# Fitting a minibinder to the UPF0102 protein A3D07_04070

How can a small protein cover a surface that is both oily and charged? This site on the bacterial UPF0102 protein A3D07_04070 sets hydrophobic side chains among acidic and basic ones, along a helix and the neighboring strand and loops. Our binder has 63 residues and faces it with two helices.

Target sequence: MSTKIKGDIGEEFACKYLAENGYKILERNFRIRGGEIDIIALDGITLVYIEVKTRTSYLFGKPEESITLRKLKFLERSAKFWRAKRENLIKLPDLERIDFVGVDLSDSKPQIKLIKNAFPL

Starting binder: MNELGLPENPTLEDIIEQFAKRVKAMRESAKYYDGDLNTPEGRRARRARDELGAQLVDAYFAQ

Folding the sequences together gives this model.
């Protein structure tokens, strides 16, 4: 099973978990040249950019350990671009943060870890 | 099996395998699924995949 397929179903688990925790999902898989954002959502009065990482085997470390400084810089750049394209079209909160959702599918039950404000903006 | 192709009380592995099987079939049947998401066809294919995943995940938690 390809890494992309595992990531795609993991993102669906993440979306369900986020919705159950009160997030309102605005957009998924926003892409620009040199960056992407997996999920963009509202958590109350905060605009949240969400990185999702999925693990389906014990061969890798914890999902949150896979994000690099380079990936974080691309995420920040993508977030600025996303907001710039929409802030004149819809009212968006001033507060922003980056959350991380780790999805571990390596066991018989999914394990989902949400880390609010996981990385600096 | 239900309309999603799942047994009664599907396991996590059943969900993952059914998702992979049906996505693979979508990719093999026409290039619109493997197409550029800058096209309406590619975006429709992505939405179909996302809806399938959501349905499978919902079925997992419904038990």
């Amino acid at each position: 099973m390809s890494t992309k397929i595992k990531g795609d179903i993991g993102e669906e688990f993440a979306c369900k978990y986020l919705a159950e925790n009160g997030y309102k999902i605005l957009e998924r898989n926003f892409r620009i040249r040199g960056g992407e954002i997996d999920i963009i959502a509202l958590d109350g009065i905060t605009l949240v950019y969400i990185e999702v990482k999925t693990r389906t085997s014990y061969l890798f470390g914890k999902p949150e350990e896979s994000i690099t400084l380079r990936k974080l810089k691309f995420l920040e750049r993508s977030a600025k671009f996303w907001r710039a394209k929409r802030e004149n079209l819809i009212k968006l909160p001033d507060l922003e943060r980056i959350d991380f959702v780790g999805v571990d599918l390596s066991d018989s039950k999914p394990q989902i870890k949400l880390i609010k404000n996981a990385f600096p903006l | 099996m239900n309309e999603l192709g799942l047994p009664e009380n599907p396991t996590l592995e059943d969900i993952i395998e059914q998702f992979a099987k049906r996505v693979k079939a979508m990719r093999e049947s026409a290039k619109y699924y493997d197409g550029d998401l800058n096209t309406p066809e590619g975006r429709r294919a992505r939405r179909a995949r996302d809806e399938l995943g959501a349905q499978l995940v919902d079925a997992y938690f419904a038990q």

Nothing here is measured in a lab: structures and outcomes alike come from a prediction model. Each variant is made from the current lead, the best design so far, and compared with it. Mutations always refer to the binder.

## The hydrophobic patch and its charged neighbors

In which direction do L12D and R46T push predicted binding? Sharply downward, and the starting design remains the lead. The binder's L12, in helix 1, rests against the target's F13, L105, S108, K109 and P110, while its R46, in helix 2, hydrogen-bonds to the target's N29. The variant has no reliable docked position. Burying a carboxylate in a largely oily patch is a plausible cause, but the paired mutations cannot be separated.

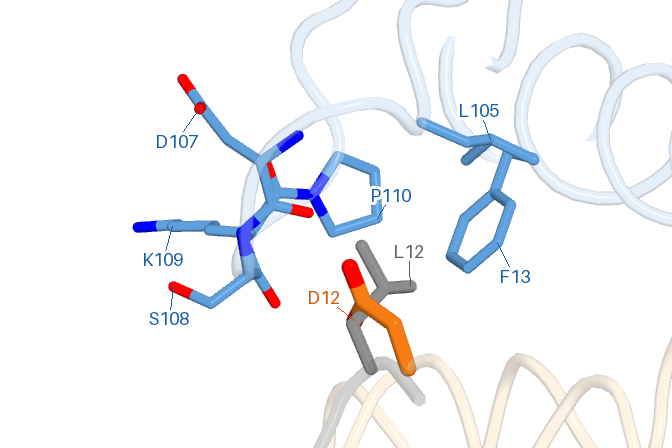
L12D near the target's F13, L105 and P110, with the old side chain gray, the new one orange and target residues blue. Each close-up shows one of several predicted models, with close polar atoms joined by dashes; a bond that most other predictions lack is treated as absent in the text.

Would R46I help or hurt the modelled interaction? Neither, really, so the lead stands. Isoleucine makes no lasting contact, giving up the hydrogen bond to the target's N29 but also removing a positive charge near the target's K4. Arginine seems dispensable at this stage, which casts more suspicion on L12D in the previous variant.

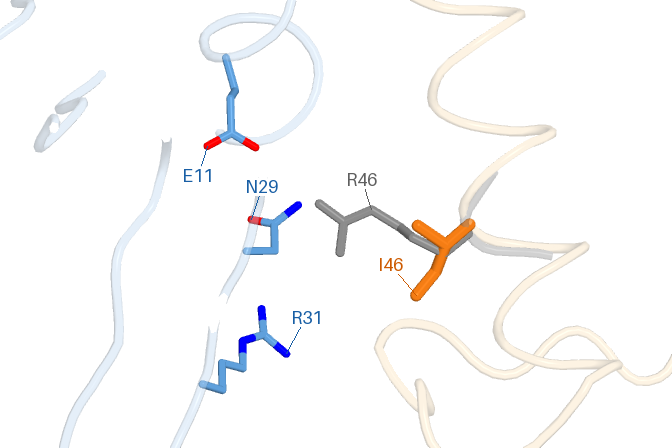
R46I beside the target's E11, N29 and R31.

How do R46N and G53R change predicted binding? They erode it and are dropped. The binder's N46 finds no stable partner. In helix 2, R53 replaces a glycine that only grazed the target, pressing against the target's D8, I9 and E12 and forming a salt bridge with E12. However, it also approaches the target's positive R28, and the binder's R49 loses its salt bridge to D8. The new ion pair may not repay that disruption.

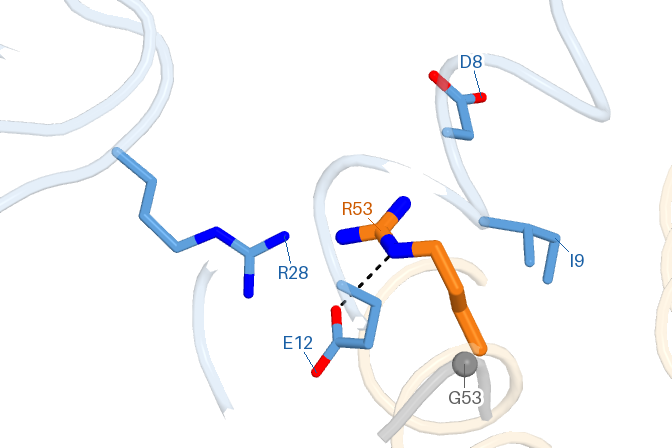
G53R among the target's D8, I9, E12 and R28.

Which way does R49F move computed binding? Far downward, with no convincing complex left, so it is discarded. The binder's R49, in helix 2, lies against the target's D8 and pairs with its charge, despite having the target's K4 nearby. An aromatic ring cannot form that salt bridge and is probably a poor neighbor for an acid that needs water or a polar partner.

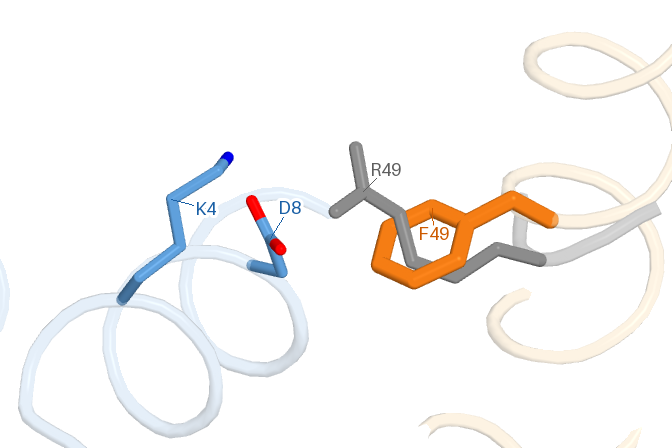
R49F next to the target's K4 and D8.

Is L12F expected to help or hurt? It hurts badly and is set aside. Leucine's contacts with the target's F13, L105 and P110 give way to a complex the model cannot place with confidence. Phenylalanine is hydrophobic too, so the likely problem is shape: a broad, rigid ring may not fit where a branched chain does.

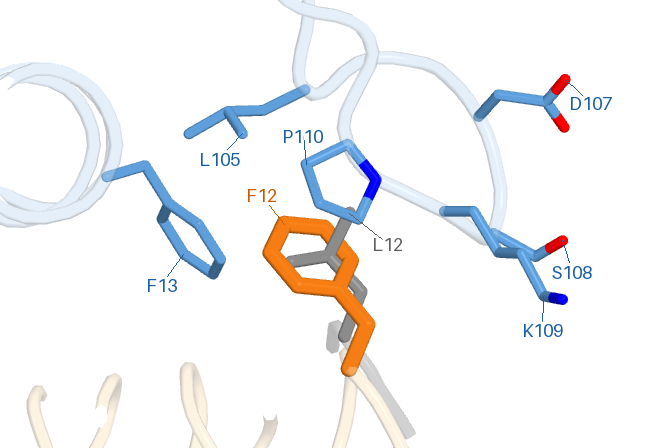
L12F beside the target's F13, L105 and the stretch from D107 to P110.

What do V57E and F61I do to predicted binding? They erode it severely, leaving the lead unchanged. Both positions lie in helix 2, where valine meets the target's E12, F13 and K16, and phenylalanine covers F13 and K16. The variant has no dependable pose. Glutamate would bring negative charge close to the target's E12 and ring-bearing F13, though the loss of the binder's own ring could also contribute.

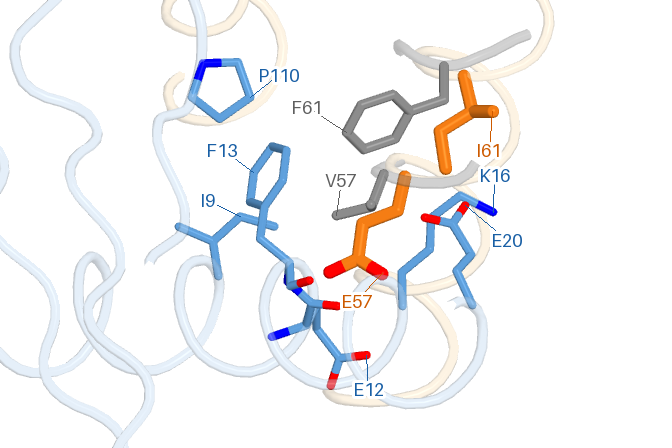
V57E and F61I laid onto the earlier design's pose, near the target's I9, E12, F13 and K16.

## Around the target's I9, R28 and F13

Where do I15V and A54R send predicted binding? Upward, and this variant becomes the current lead. In helix 1, V15 brushes the target's I9 and F13, where isoleucine brushed only I9. In helix 2, R54 merely grazes the target's E12, as alanine did. Neither contact explains the gain. Elsewhere, the binder's V57 now reaches the target's I9 and its Y60 reaches F13, suggesting that the helices settle more closely.

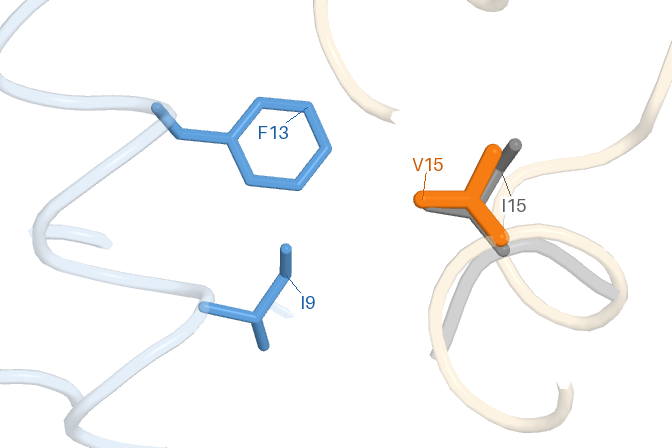
I15V near the target's I9 and F13.

Would D50N help or hurt the computed interaction? It helps, and joins the lead. In the preceding lead, this helix 2 aspartate sits near the target's E12, one negative charge beside another. Asparagine has nearly the same shape but is neutral. It rests on the target's R28 and hydrogen-bonds to N29, which the binder's loop residue L37 now touches as well. Trading repulsion for a hydrogen bond probably accounts for the improvement.

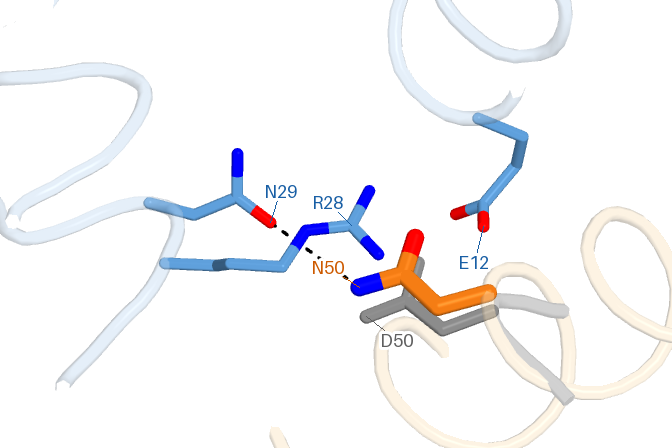
D50N among the target's E12, R28 and N29.

How do L12V and R27V alter modelled binding? They leave it about as is and are not adopted. The binder's V12 keeps all of leucine's partners and adds a backbone hydrogen bond with the target's S108. Position 27, in helix 1, has no consistent contact before or after, and gains elsewhere come with losses. Position 12 therefore appears to accept a smaller aliphatic side chain.

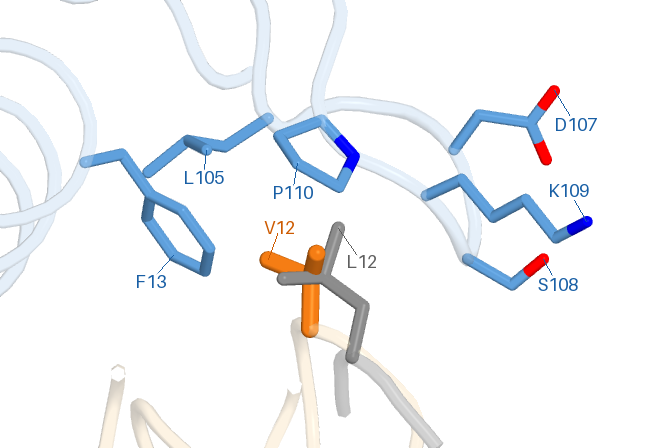
L12V against the target's F13, L105, S108 and P110.

## Along the target's helical face

In which direction do A20L and Y60M push predicted binding? Steeply downward, so neither is kept. In helix 1, A20 touches the target's M1, whereas leucine meets S2 and I5, and the binder's I16 loses the target's M1 and L105. In helix 2, M60 retains tyrosine's contacts with the target's F13 and P110. Leucine may wedge the helix away, or methionine may cover the patch less well than a ring.

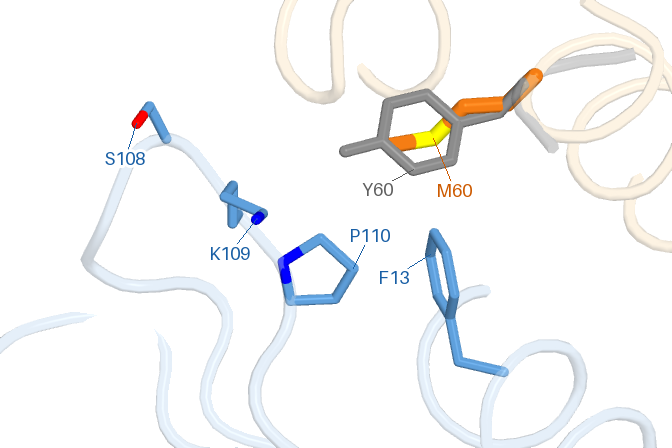
Y60M near the target's F13 and P110.

Would R49F with N50Y help or hurt the modelled interaction? The pair hurts and is dropped. The binder's Y50 preserves asparagine's contact with the target's R28 and its hydrogen bond to N29, although the binder's L37 loses N29. The binder's F49 still touches the target's D8 but has no salt bridge. That fits the earlier result for R49F, without clearing tyrosine.

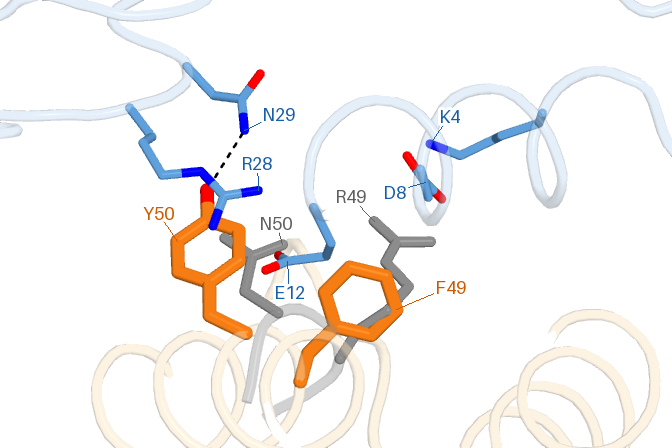
N50Y and R49F near the target's K4, D8, E12, R28 and N29.

What do F19Y and R54W do to predicted binding? They weaken it greatly, and the lead stands. In helix 1, Y19 lies on the target's I5, D8 and I9, just as phenylalanine does. The binder's W54 goes well beyond arginine's light touch, meeting the target's C15 and K16 and making a backbone hydrogen bond with E12, while the binder's L37 leaves N29. More contact need not mean a better fit, and these contacts alone do not explain the drop.

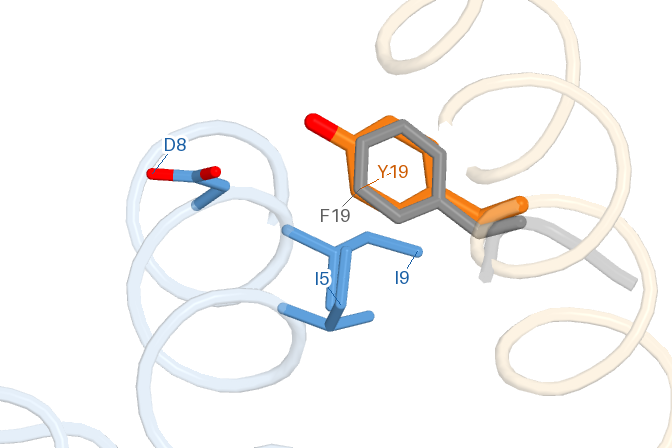
F19Y over the target's I5, D8 and I9.

Which way do F19Y and F61L move computed binding? Upward, and both enter the current lead. This time the binder's Y19 adds a hydrogen bond to the target's D8, and L61 keeps phenylalanine's contacts with F13 and K16. The binder's R46 also gains salt bridges to the target's D8 and E11. Tyrosine suits a spot that is part oily and part acidic, though the credit is shared. Its presence here makes R54W the likelier cause of the previous drop.

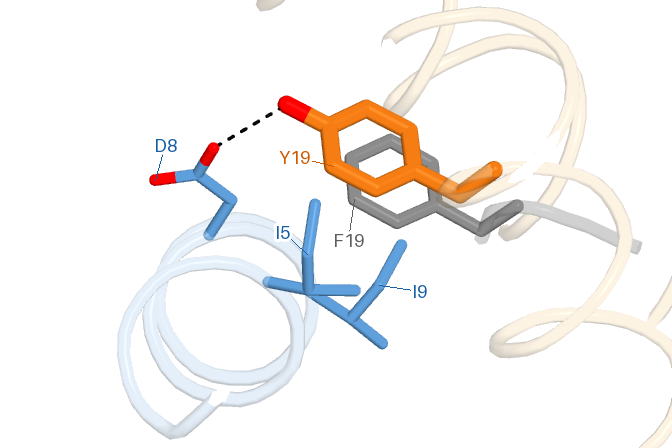
F19Y beside the target's I5, D8 and I9.

Are Y19R and R54Y expected to help or hurt? They hurt badly and are discarded, as the model finds no trustworthy pose. Arginine at 19 might pair with the target's D8, but it removes the ring covering I5 and I9. Tyrosine at 54 takes away a positive charge near the target's K16, yet puts another aromatic where tryptophan accompanied a large loss. Either could be responsible.

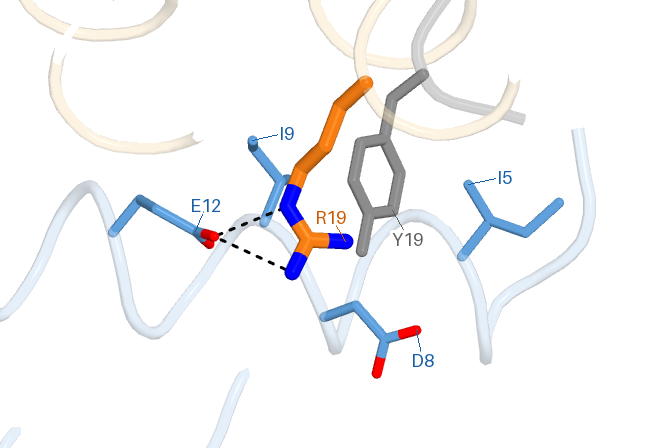
Y19R near the target's I5, D8, I9 and E12.

## The target's terminal segments and central acids

How do L12F and A20G change predicted binding? They erode it heavily and are not carried forward. The binder's L12 touches the target's F13 and L105, but F12 keeps only L105. Its A20 meets the target's M1 and I5, whereas glycine scarcely reaches I5. The ring again seems a poor fit, and glycine may add to the cost by removing a methyl group and loosening the helix.

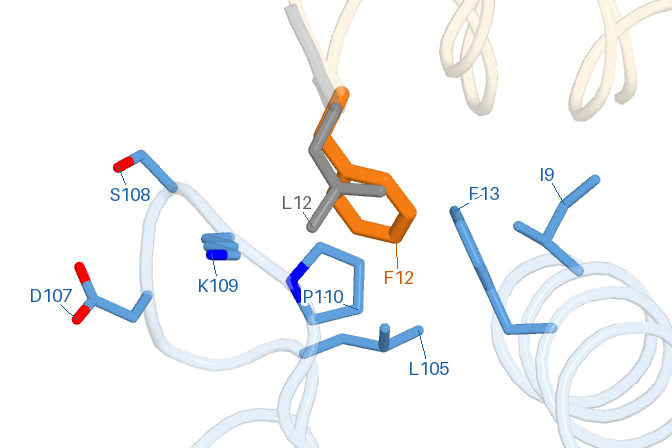
L12F near the target's I9, F13, L105 and P110.

In which direction does Y60R push modelled binding? Downward, so tyrosine stays. Arginine keeps the target's F13 but leaves P110, hydrogen-bonding instead to the backbone of D107 and S108. The binder shifts, and its L12, V15 and I16 lose the target's F13, I9 and M1, respectively. New hydrogen bonds, including some from the binder's Y19, apparently cannot replace that hydrophobic packing.

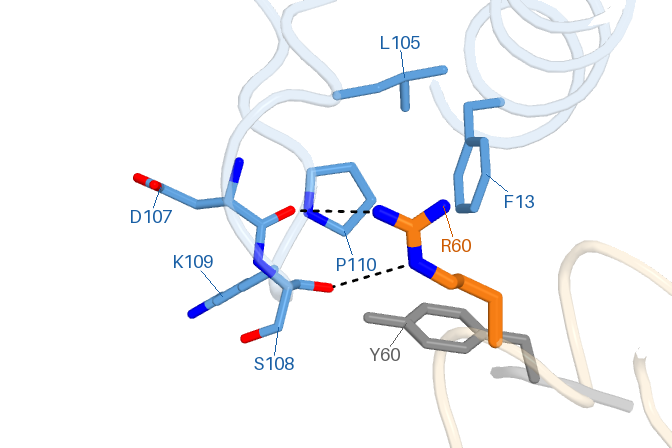
Y60R beside the target's F13, D107, S108 and P110.

Would I16L help or hurt the predicted interaction? Neither, really, and the lead keeps isoleucine. Both side chains at this helix 1 position contact the target's M1, K6 and I9. A hydrocarbon of this size seems to serve regardless of where it branches.

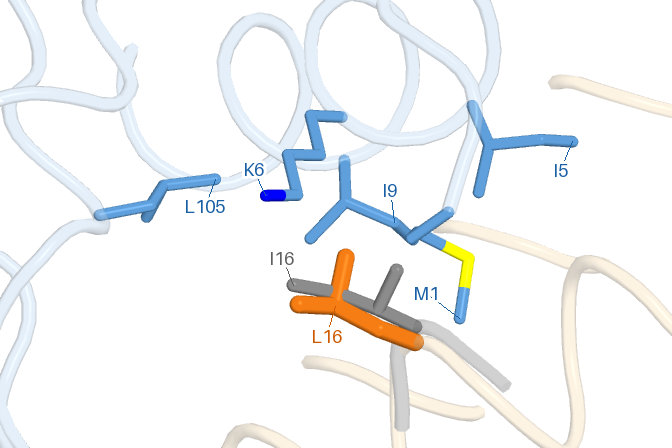
I16L among the target's M1, I5, K6, I9 and L105.

What does E17Q do to computed binding? It leaves it essentially as is and is not adopted. Glutamate and glutamine at this helix 1 position both lean on the target's M1, so the charge appears to matter little.

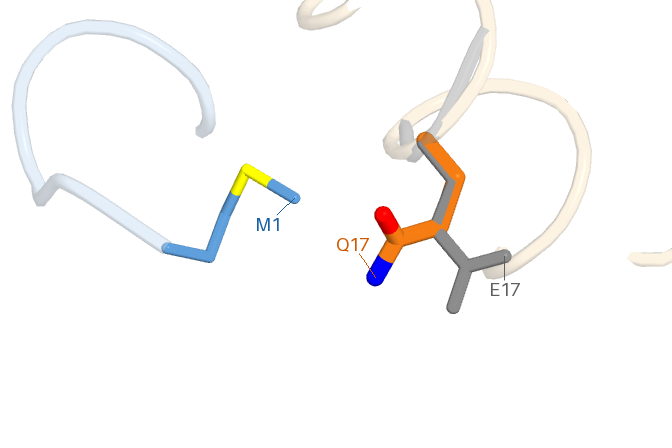
E17Q next to the target's M1.

Which way does G53K move predicted binding? Downward, so glycine stays. Lysine fills the gap beside the target's D8 and E12 and brings its charge near R28. The binder's R46 loses its salt bridges to the target's D8 and E11 and its hydrogen bond to N29. As with arginine here, a long positive side chain seems to displace existing polar contacts.

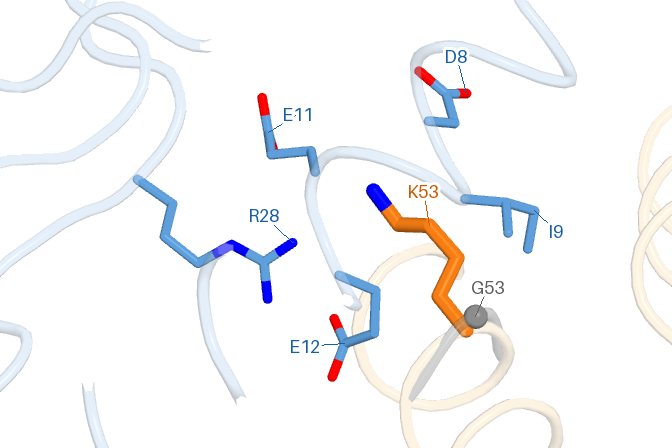
G53K among the target's D8, I9, E11, E12 and R28.

## The whole interface

The best design carries I15V, F19Y, D50N, A54R and F61L. It is predicted to bind far better than the starting design, with a confidently modelled interface.

Final binder: MNELGLPENPTLEDVIEQYAKRVKAMRESAKYYDGDLNTPEGRRARRARNELGRQLVDAYLAQ

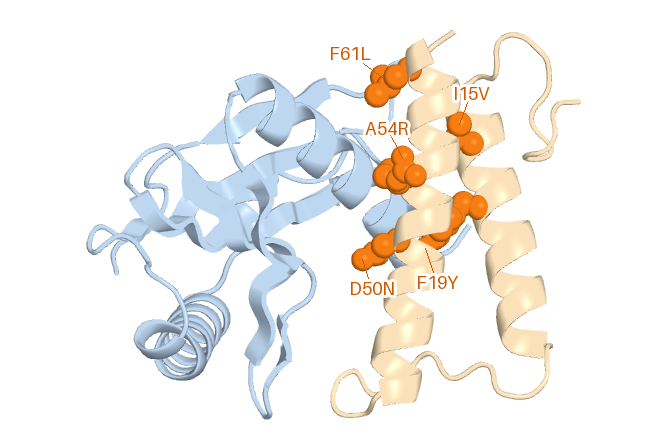
The final complex, with the target pale blue, the binder pale orange and side chains that differ from the start as orange spheres.

So what does this target want? The predictions favor close hydrophobic cover of its I5, I9, F13 and L105. On the binder, that means leucine or valine at 12, isoleucine or leucine at 16, alanine at 20, and valine and leucine at 57 and 61. They favor tyrosine at 19, where the hydroxyl can reach the target's D8, and at 60, across the target's F13 and P110.

On the polar side, they favor neutral asparagine at binder position 50, against the target's R28 and N29, and arginine over phenylalanine at 49. In the final model it is the binder's R46 that pairs with the target's D8 and E11, while its D58 pairs with K16. The predictions argue against a ring at 12, arginine at 60 and long positive side chains at 53. Acids at 12 or 57 and aromatics at 54 also look best avoided, though that evidence comes only from paired mutations.